# Fitting a nanobody to a Blastococcus excisionase

The surface this nanobody covers is mostly helical, with a few loop residues, and it mixes leucines and valines with arginines and acidic side chains. It belongs to a putative excisionase from Blastococcus, possibly just one domain of it.

Target sequence: MGDPQPLREVSVVDRLLLTPEEAAEVLRVGRTTVYALMKSGELRPVHIGRSCRISQAELDRYVRRLEASSSRPQPSPDAA

Starting nanobody: EVQLVESGGGLVQAGGSLRLSCVASGIIDSLDIMAWYRQPPGNERDWVATIFSRHTLYADSVKGRFTVSRDNAKNTLYLQMNSLEPEDTATYYCWDFFRKIWGQGTLVTVSS

This is the structural model for those sequences.
């Protein structure tokens, strides 16, 4: 069908699942880097038919892992 | 129709601070992935910061000086800019990642 709605709201699914290009834009890295991360298993995509997507939850997990590995991983003394 | 309107720009001395706001109107749902960009005079638009889920990502040139935050109840994105330098002079734009829309921009001028 044609698209008679020139002003379309972004669906919940579109905001939950990013394309590799969109993920690259959010992370501020190249698309080749995102594909390498998927190949290495560091980003775990989902497949919907032939489409490859990266969930926002997975992207969140990846960023948390980067922050933990690049920061000084010291537990708070007050947590004891 | 969704619109982004930035405000809070102005003239400030080096070492000073400004807080920019970006109000989204016409939103049926909440904000999602949002970003700040800036365009220095005579240059291309540069990425400044992104807010995504609970994460904030910053360009190296602003890290430690700028803080992005948001108030989803008000559909408002903020950029707190501290320790401003003359190279921070630019028009600052907010960007809605999924809707692919820019605000109109707010000018920040940092004098030495």

Every structure and outcome here comes from comparing computed models of the complex, with nothing measured. Residues are numbered sequentially along each chain, without an antibody numbering scheme, and CDR1, CDR2 and CDR3 are the nanobody's binding loops.

A script chooses the edits, all in the binder. Each variant is built from and compared with the incumbent, the best design so far, and its edits carry forward only if it takes over that role.

## D32K

With D32K in CDR1, predicted binding is reduced. The aspartate hydrogen-bonds to target Q56, which the lysine only grazes. The pose shifts, and binder D29 loses its salt bridge to target R15, suggesting that positive charge is unwelcome near that arginine.

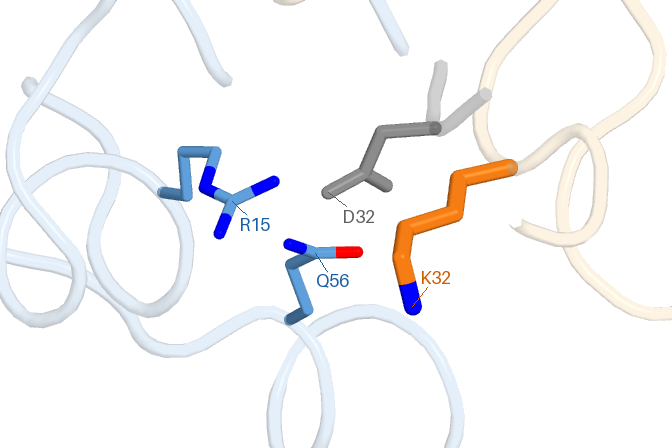
D32K with target R15 and Q56, showing the old side chain in gray, the new one in orange and target residues in blue. Here and below, any dashes link polar atoms that lie close in one sampled model; the discussion ignores those that don't recur across predictions.

## F52Y

F52Y is expected to give a weaker binder. This CDR2 phenylalanine rests against target V26, Q56, L59 and D60, while tyrosine keeps only V26. The added hydroxyl probably fits poorly in a partly hydrophobic site.

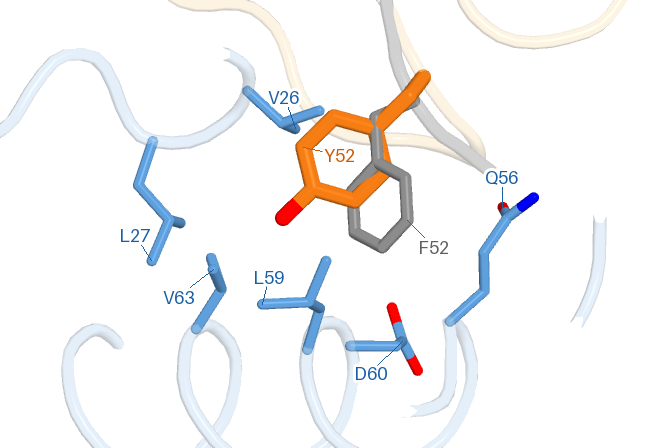
F52Y among target V26, L27, Q56, L59, D60 and V63.

## H55W

H55W, also in CDR2, leaves predicted binding essentially unchanged. Both rings hydrogen-bond to target D60 and lie against V63 and R64. Tryptophan reaches target E67 but gives up the packing and backbone bond with D60, apparently an even trade.

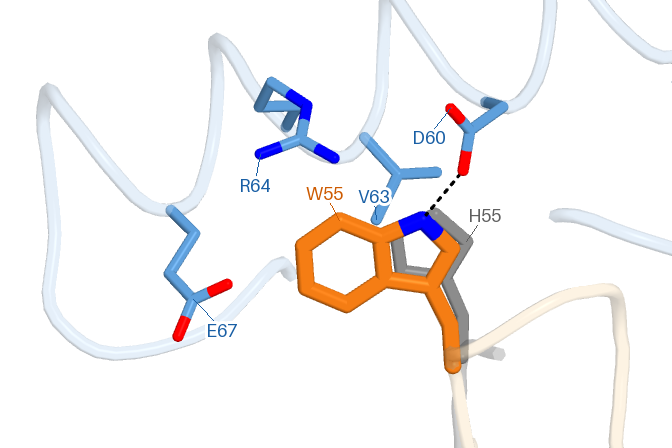
H55W beside target D60, V63, R64 and E67.

## D29V

Predicted binding is reduced by D29V in CDR1. Valine drops the salt bridge to target R15 and finds no lasting partner. Binder D32 takes over the bridge but releases target Q56, and binder F98 loses target L18.

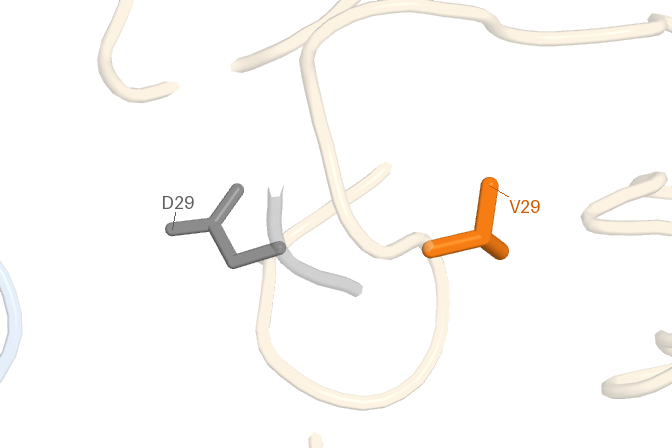
D29V, with the old binder laid onto the new pose and no target residue close enough to draw.

## D29N

D29N is expected to bind about as well as the incumbent. Again, target R15 passes from this position to binder D32, which releases target Q56. This time a shifted pose adds a backbone hydrogen bond between binder L31 and target Q56, which may explain why asparagine fares better than valine.

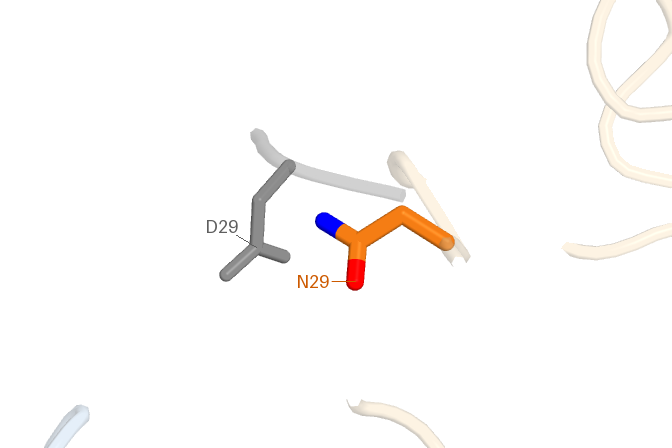
D29N, with the old binder overlaid on the new pose and no target residue within drawing range.

## D29S+R54S+R99N

Predicted binding is improved by D29S+R54S+R99N, and this variant becomes the incumbent. Binder R54 sits near target R64, and binder R99 near target R15, each placing like charges together. After the edits, S54 hydrogen-bonds to target R64 and N99 brushes target V10.

S29 has no steady partner, but in the shifted pose binder D32 trades target Q56 for the R15 bridge, while binder L31 engages target L16 and Q56. Relief of repulsion is a plausible cause, though no edit is tested alone.

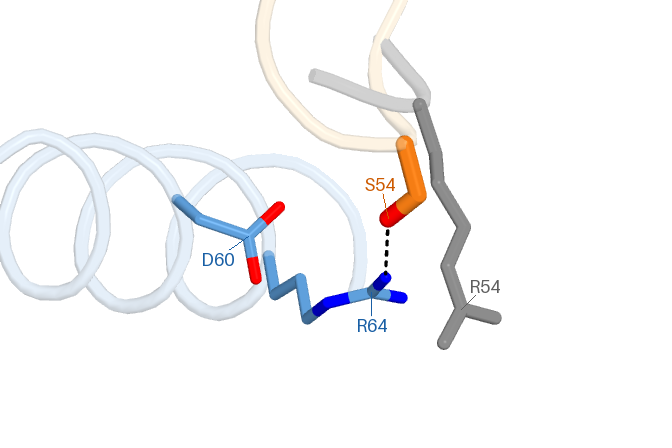
R54S beside target D60 and R64.

## D32N+S53K+F97G

D32N+S53K+F97G is expected to be a far weaker binder. It yields no reliable pose, so its contacts are unknown. The edits remove the charge that pairs with target R15, put a long lysine beside target Q56 and D60, and delete the ring covering target E22, E25 and V26. Any of these could contribute.

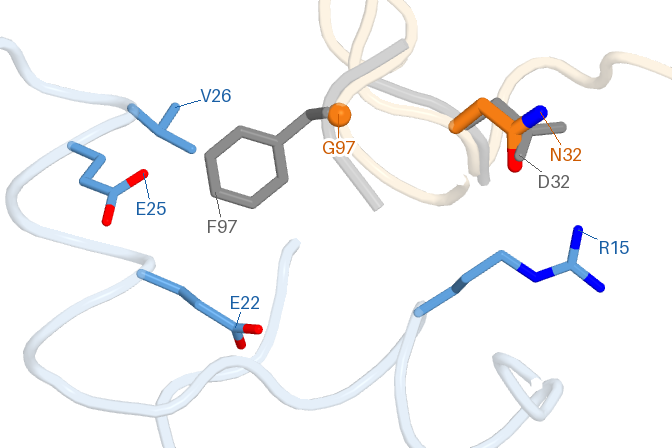
F97G and D32N laid onto the earlier design's pose, with target R15, E22, E25 and V26.

## F98Y

F98Y in CDR3 reduces predicted binding. Phenylalanine nestles against target V10, R15 and L18. Tyrosine stays on R15 and hydrogen-bonds to its backbone and to target Q56, but leaves V10 and L18. The new polar bonds seem not to repay the lost hydrophobic contact.

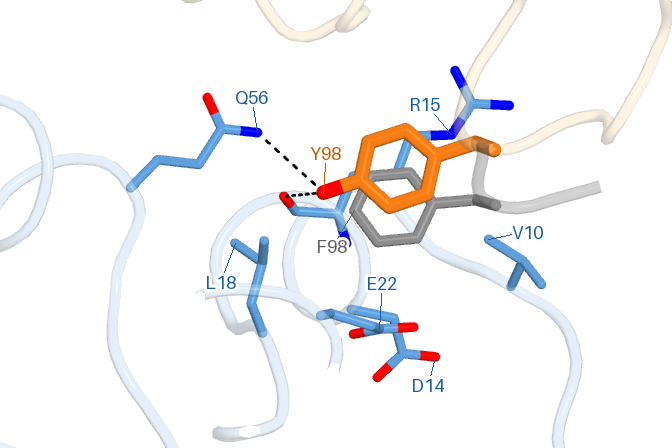
F98Y among target V10, D14, R15, L18, E22 and Q56.

## D32E+I33L+F52V

With D32E+I33L+F52V, predicted binding is sharply reduced. E32 keeps its charge yet loses the bridge to target R15, and both L33 and V52 leave target V26 as the pose shifts. Binder Y37 also loses its hydrogen bond to target R28. Preserving charge and hydrophobicity appears insufficient when the shapes change.

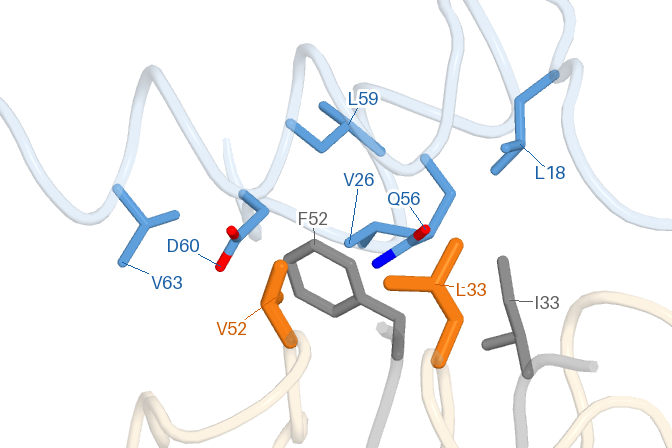
F52V and I33L with target L18, V26, Q56, L59, D60 and V63.

## S53I+S54K+N99F

A weaker binder is expected from S53I+S54K+N99F. I53 makes fuller contact with target Q56 and D60 than serine does, while F99 finds no steady partner. K54 replaces a hydrogen bond to target R64 with a nearby like charge, a likely but unisolated cost.

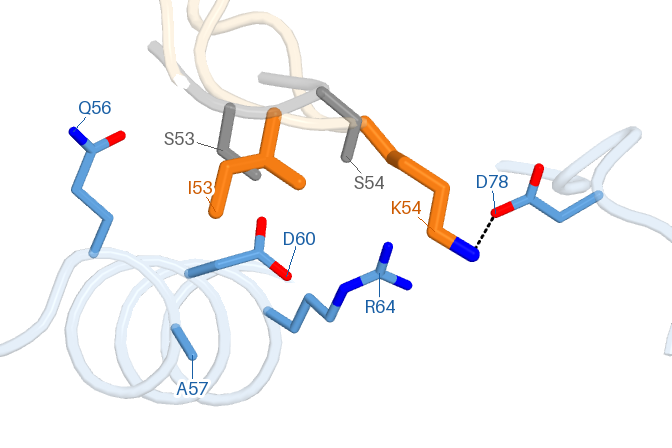
S54K and S53I with target Q56, A57, D60, R64 and D78.

## I33V

I33V greatly reduces predicted binding. Isoleucine presses against target V26 and Q56, which valine, one carbon smaller, hardly reaches. The pose shifts, binder L31 loses target L16 and Q56, and binder D32 loses its salt bridge. I33 may therefore seat this whole stretch of CDR1.

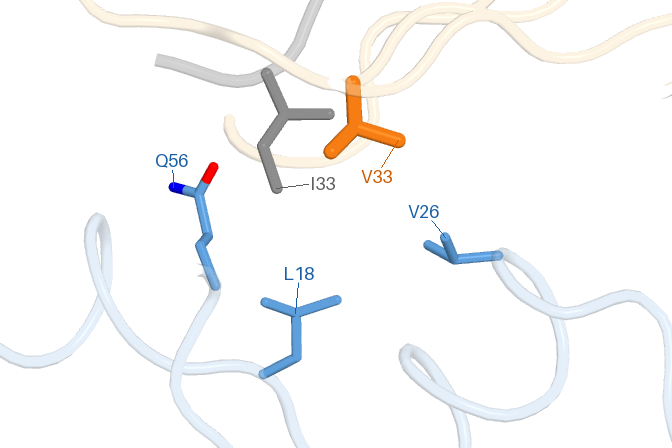
I33V beside target L18, V26 and Q56.

## H55Y

H55Y is expected to give a stronger binder, and the variant becomes the incumbent. Tyrosine gives up histidine's hold on target D60, keeps V63 and R64, and both lies against and hydrogen-bonds to E67. Nearby, binder F52 regains target D60, and binder S53 and S54 add backbone hydrogen bonds with target Q56 and R64.

Tryptophan reaches E67 without bonding to it, so tyrosine's advantage may come from combining a ring with a well-placed hydroxyl.

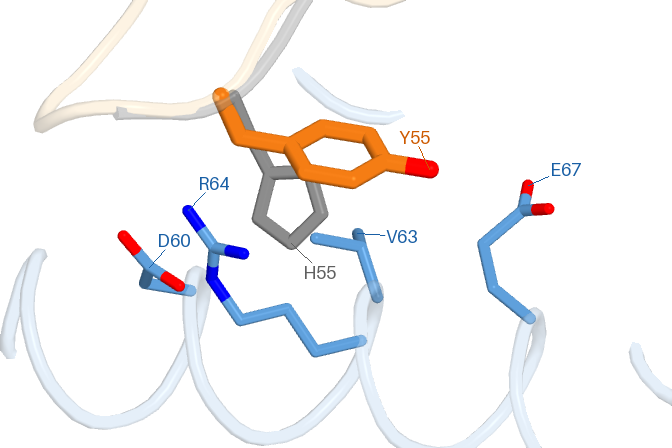
H55Y beside target D60, V63, R64 and E67.

## Y55D+L57F+F98W

Predicted binding is greatly reduced by Y55D+L57F+F98W, and the modelled placement is too uncertain to read. Judging from the incumbent, D55 would put an acid near target D60 and E67, while larger side chains at binder positions 57 and 98 might crowd target L27 and L18.

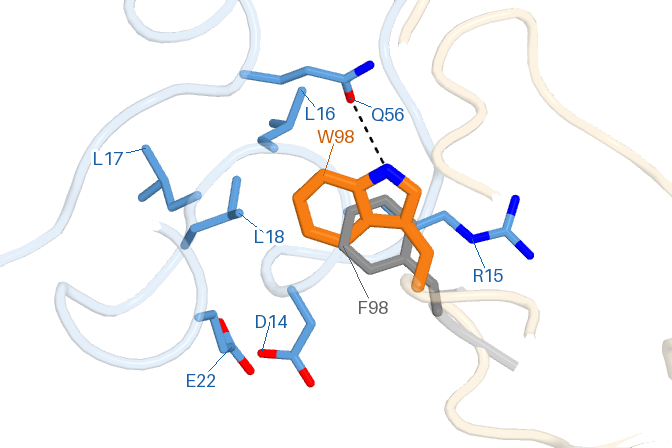
F98W with target D14, R15, L16, L17, L18, E22 and Q56.

## D32G

D32G makes for a weaker predicted binder. Glycine cannot form the salt bridge to target R15 and only skims Q56. Other contacts hold, which points to the missing bridge, although a more flexible loop could also matter.

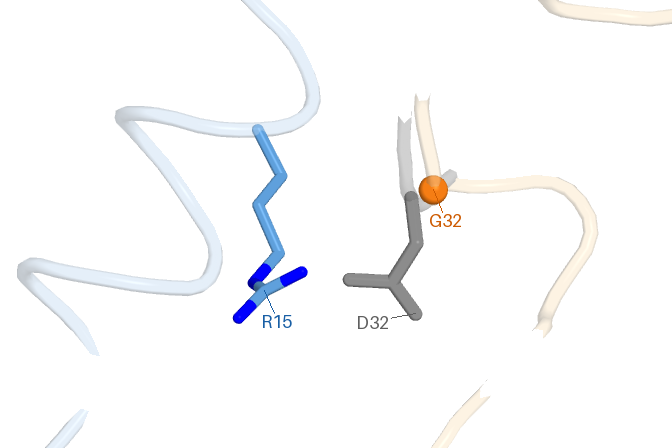
D32G beside target R15.

## Y55H+F97H+N99R

Y55H+F97H+N99R is expected to bind much more weakly. H55 hydrogen-bonds to target D60 and E67 but lacks tyrosine's packing against R64 and E67. H97 loses target V26, and R99 returns positive charge to the neighborhood of target R15. Poorer packing and repulsion may add together.

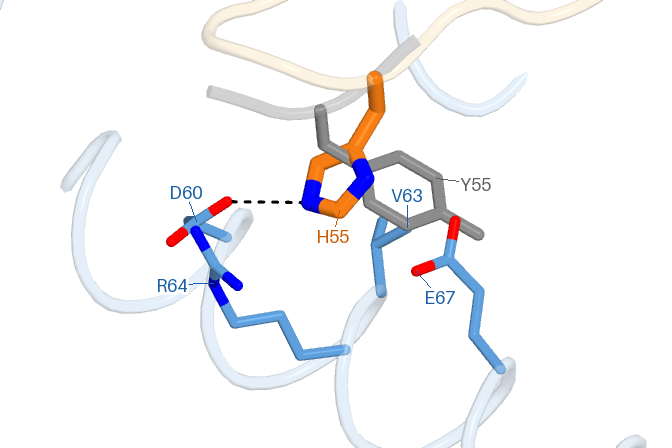
Y55H beside target D60, V63, R64 and E67.

## S53G+Y55F+L57N

After S53G+Y55F+L57N, predicted binding is strongly reduced, and no trustworthy pose emerges. The edits remove the hydroxyls that bond to target D60 and E67, and replace the leucine against target L27 with a polar amide. Their separate costs are unknown.

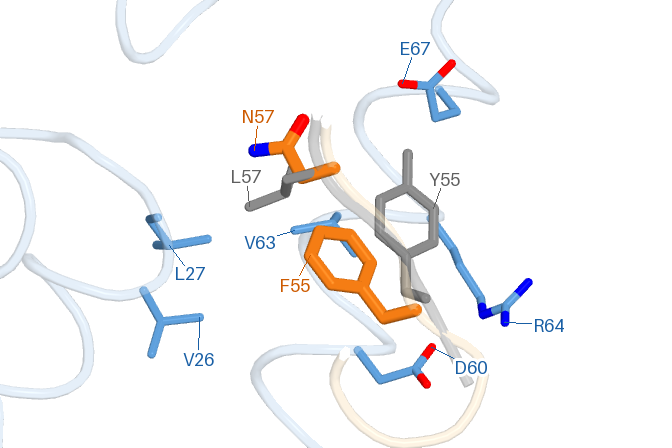
Y55F and L57N laid onto the earlier design's pose, with target V26, L27, D60, V63, R64 and E67.

## S53Y+Y55W+F98Y

A far weaker binder is expected from S53Y+Y55W+F98Y, with no dependable pose to explain why. F98Y is unfavorable alone in an earlier incumbent, W55 probably forfeits the hydrogen bond to target E67, and Y53 may be too bulky for serine's place against target D60.

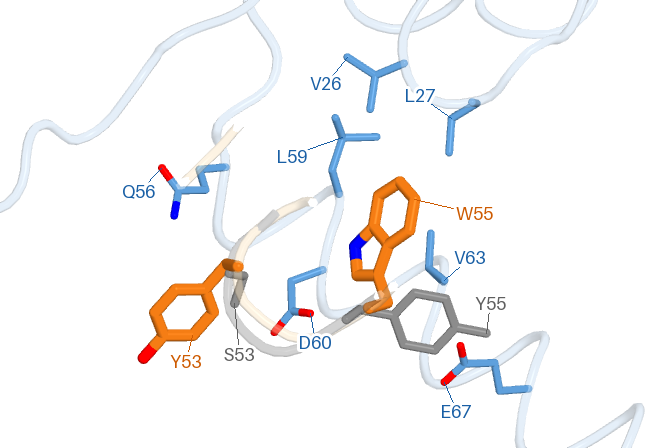
Y55W and S53Y with target V26, L27, Q56, L59, D60, V63 and E67.

## I33T+S53L+L57F

I33T+S53L+L57F reduces predicted binding by a wide margin. T33 hydrogen-bonds to target Q56 but loses L18. L53 touches target Q56 and D60 without serine's hydrogen bonds, and F57 leaves target L27. The pose shifts and binder L31, Y37 and S54 lose hydrogen bonds too, suggesting a broadly disturbed fit.

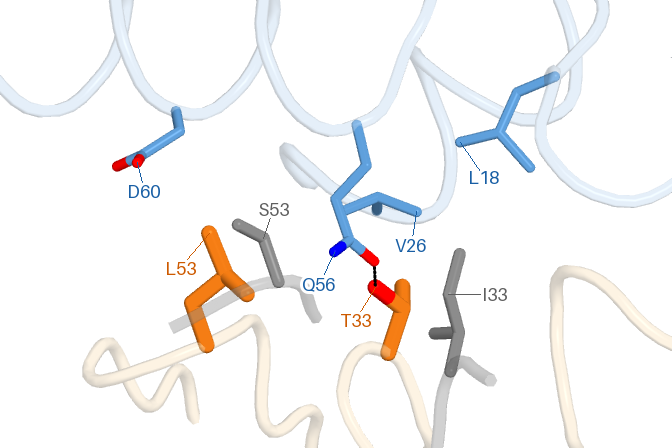
I33T and S53L with target L18, V26, Q56 and D60.

## F97K

With F97K, predicted binding is severely reduced, and the binder cannot be placed reliably. Phenylalanine lies across target E22, E25 and V26. Lysine could in principle pair with the glutamates, but the patch seems to prefer a ring covering the valine and the acids' carbon stems.

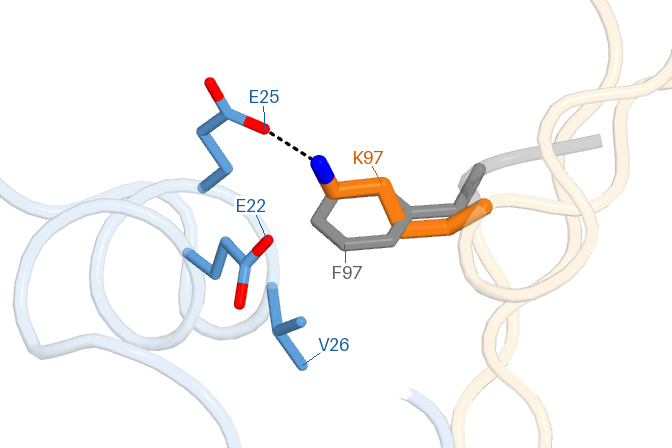
F97K beside target E22, E25 and V26.

## The best design: D29S+R54S+H55Y+R99N

Final sequence: EVQLVESGGGLVQAGGSLRLSCVASGIISSLDIMAWYRQPPGNERDWVATIFSSYTLYADSVKGRFTVSRDNAKNTLYLQMNSLEPEDTATYYCWDFFNKIWGQGTLVTVSS

This design is expected to be a much stronger binder than the starting nanobody, though its modelled interface is only moderately confident.

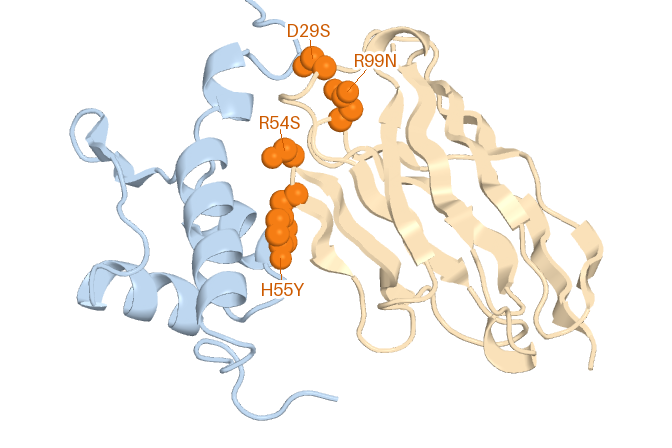
The whole final complex, with the target pale blue, the binder pale orange and the side chains changed by D29S+R54S+H55Y+R99N as orange spheres.

## What this target wants from a binder

The predictions favor a closely fitted hydrophobic center. Binder I33, F52 and F97 surround target V26, and binder F98 covers target V10, R15 and L18. Single edits at each position reduce predicted binding, even when they only remove a carbon or add a hydroxyl. Binder L57 against target L27, and framework Y37 and W47 against target R28, extend the interface but are never tested alone.

Around that center, the models favor specific polar partners: aspartate at binder position 32 for target R15, and tyrosine at 55 for target V63, R64 and E67. Small serines at binder positions 53 and 54 hydrogen-bond along target Q56, D60 and R64, although the evidence for them comes from combined edits.

The predictions argue against positive charge at binder positions 32, 54 and 99, near the target's arginines, with the last two judged only in combination. They also argue against trading a well-seated hydrophobic side chain for a possible hydrogen bond or salt bridge.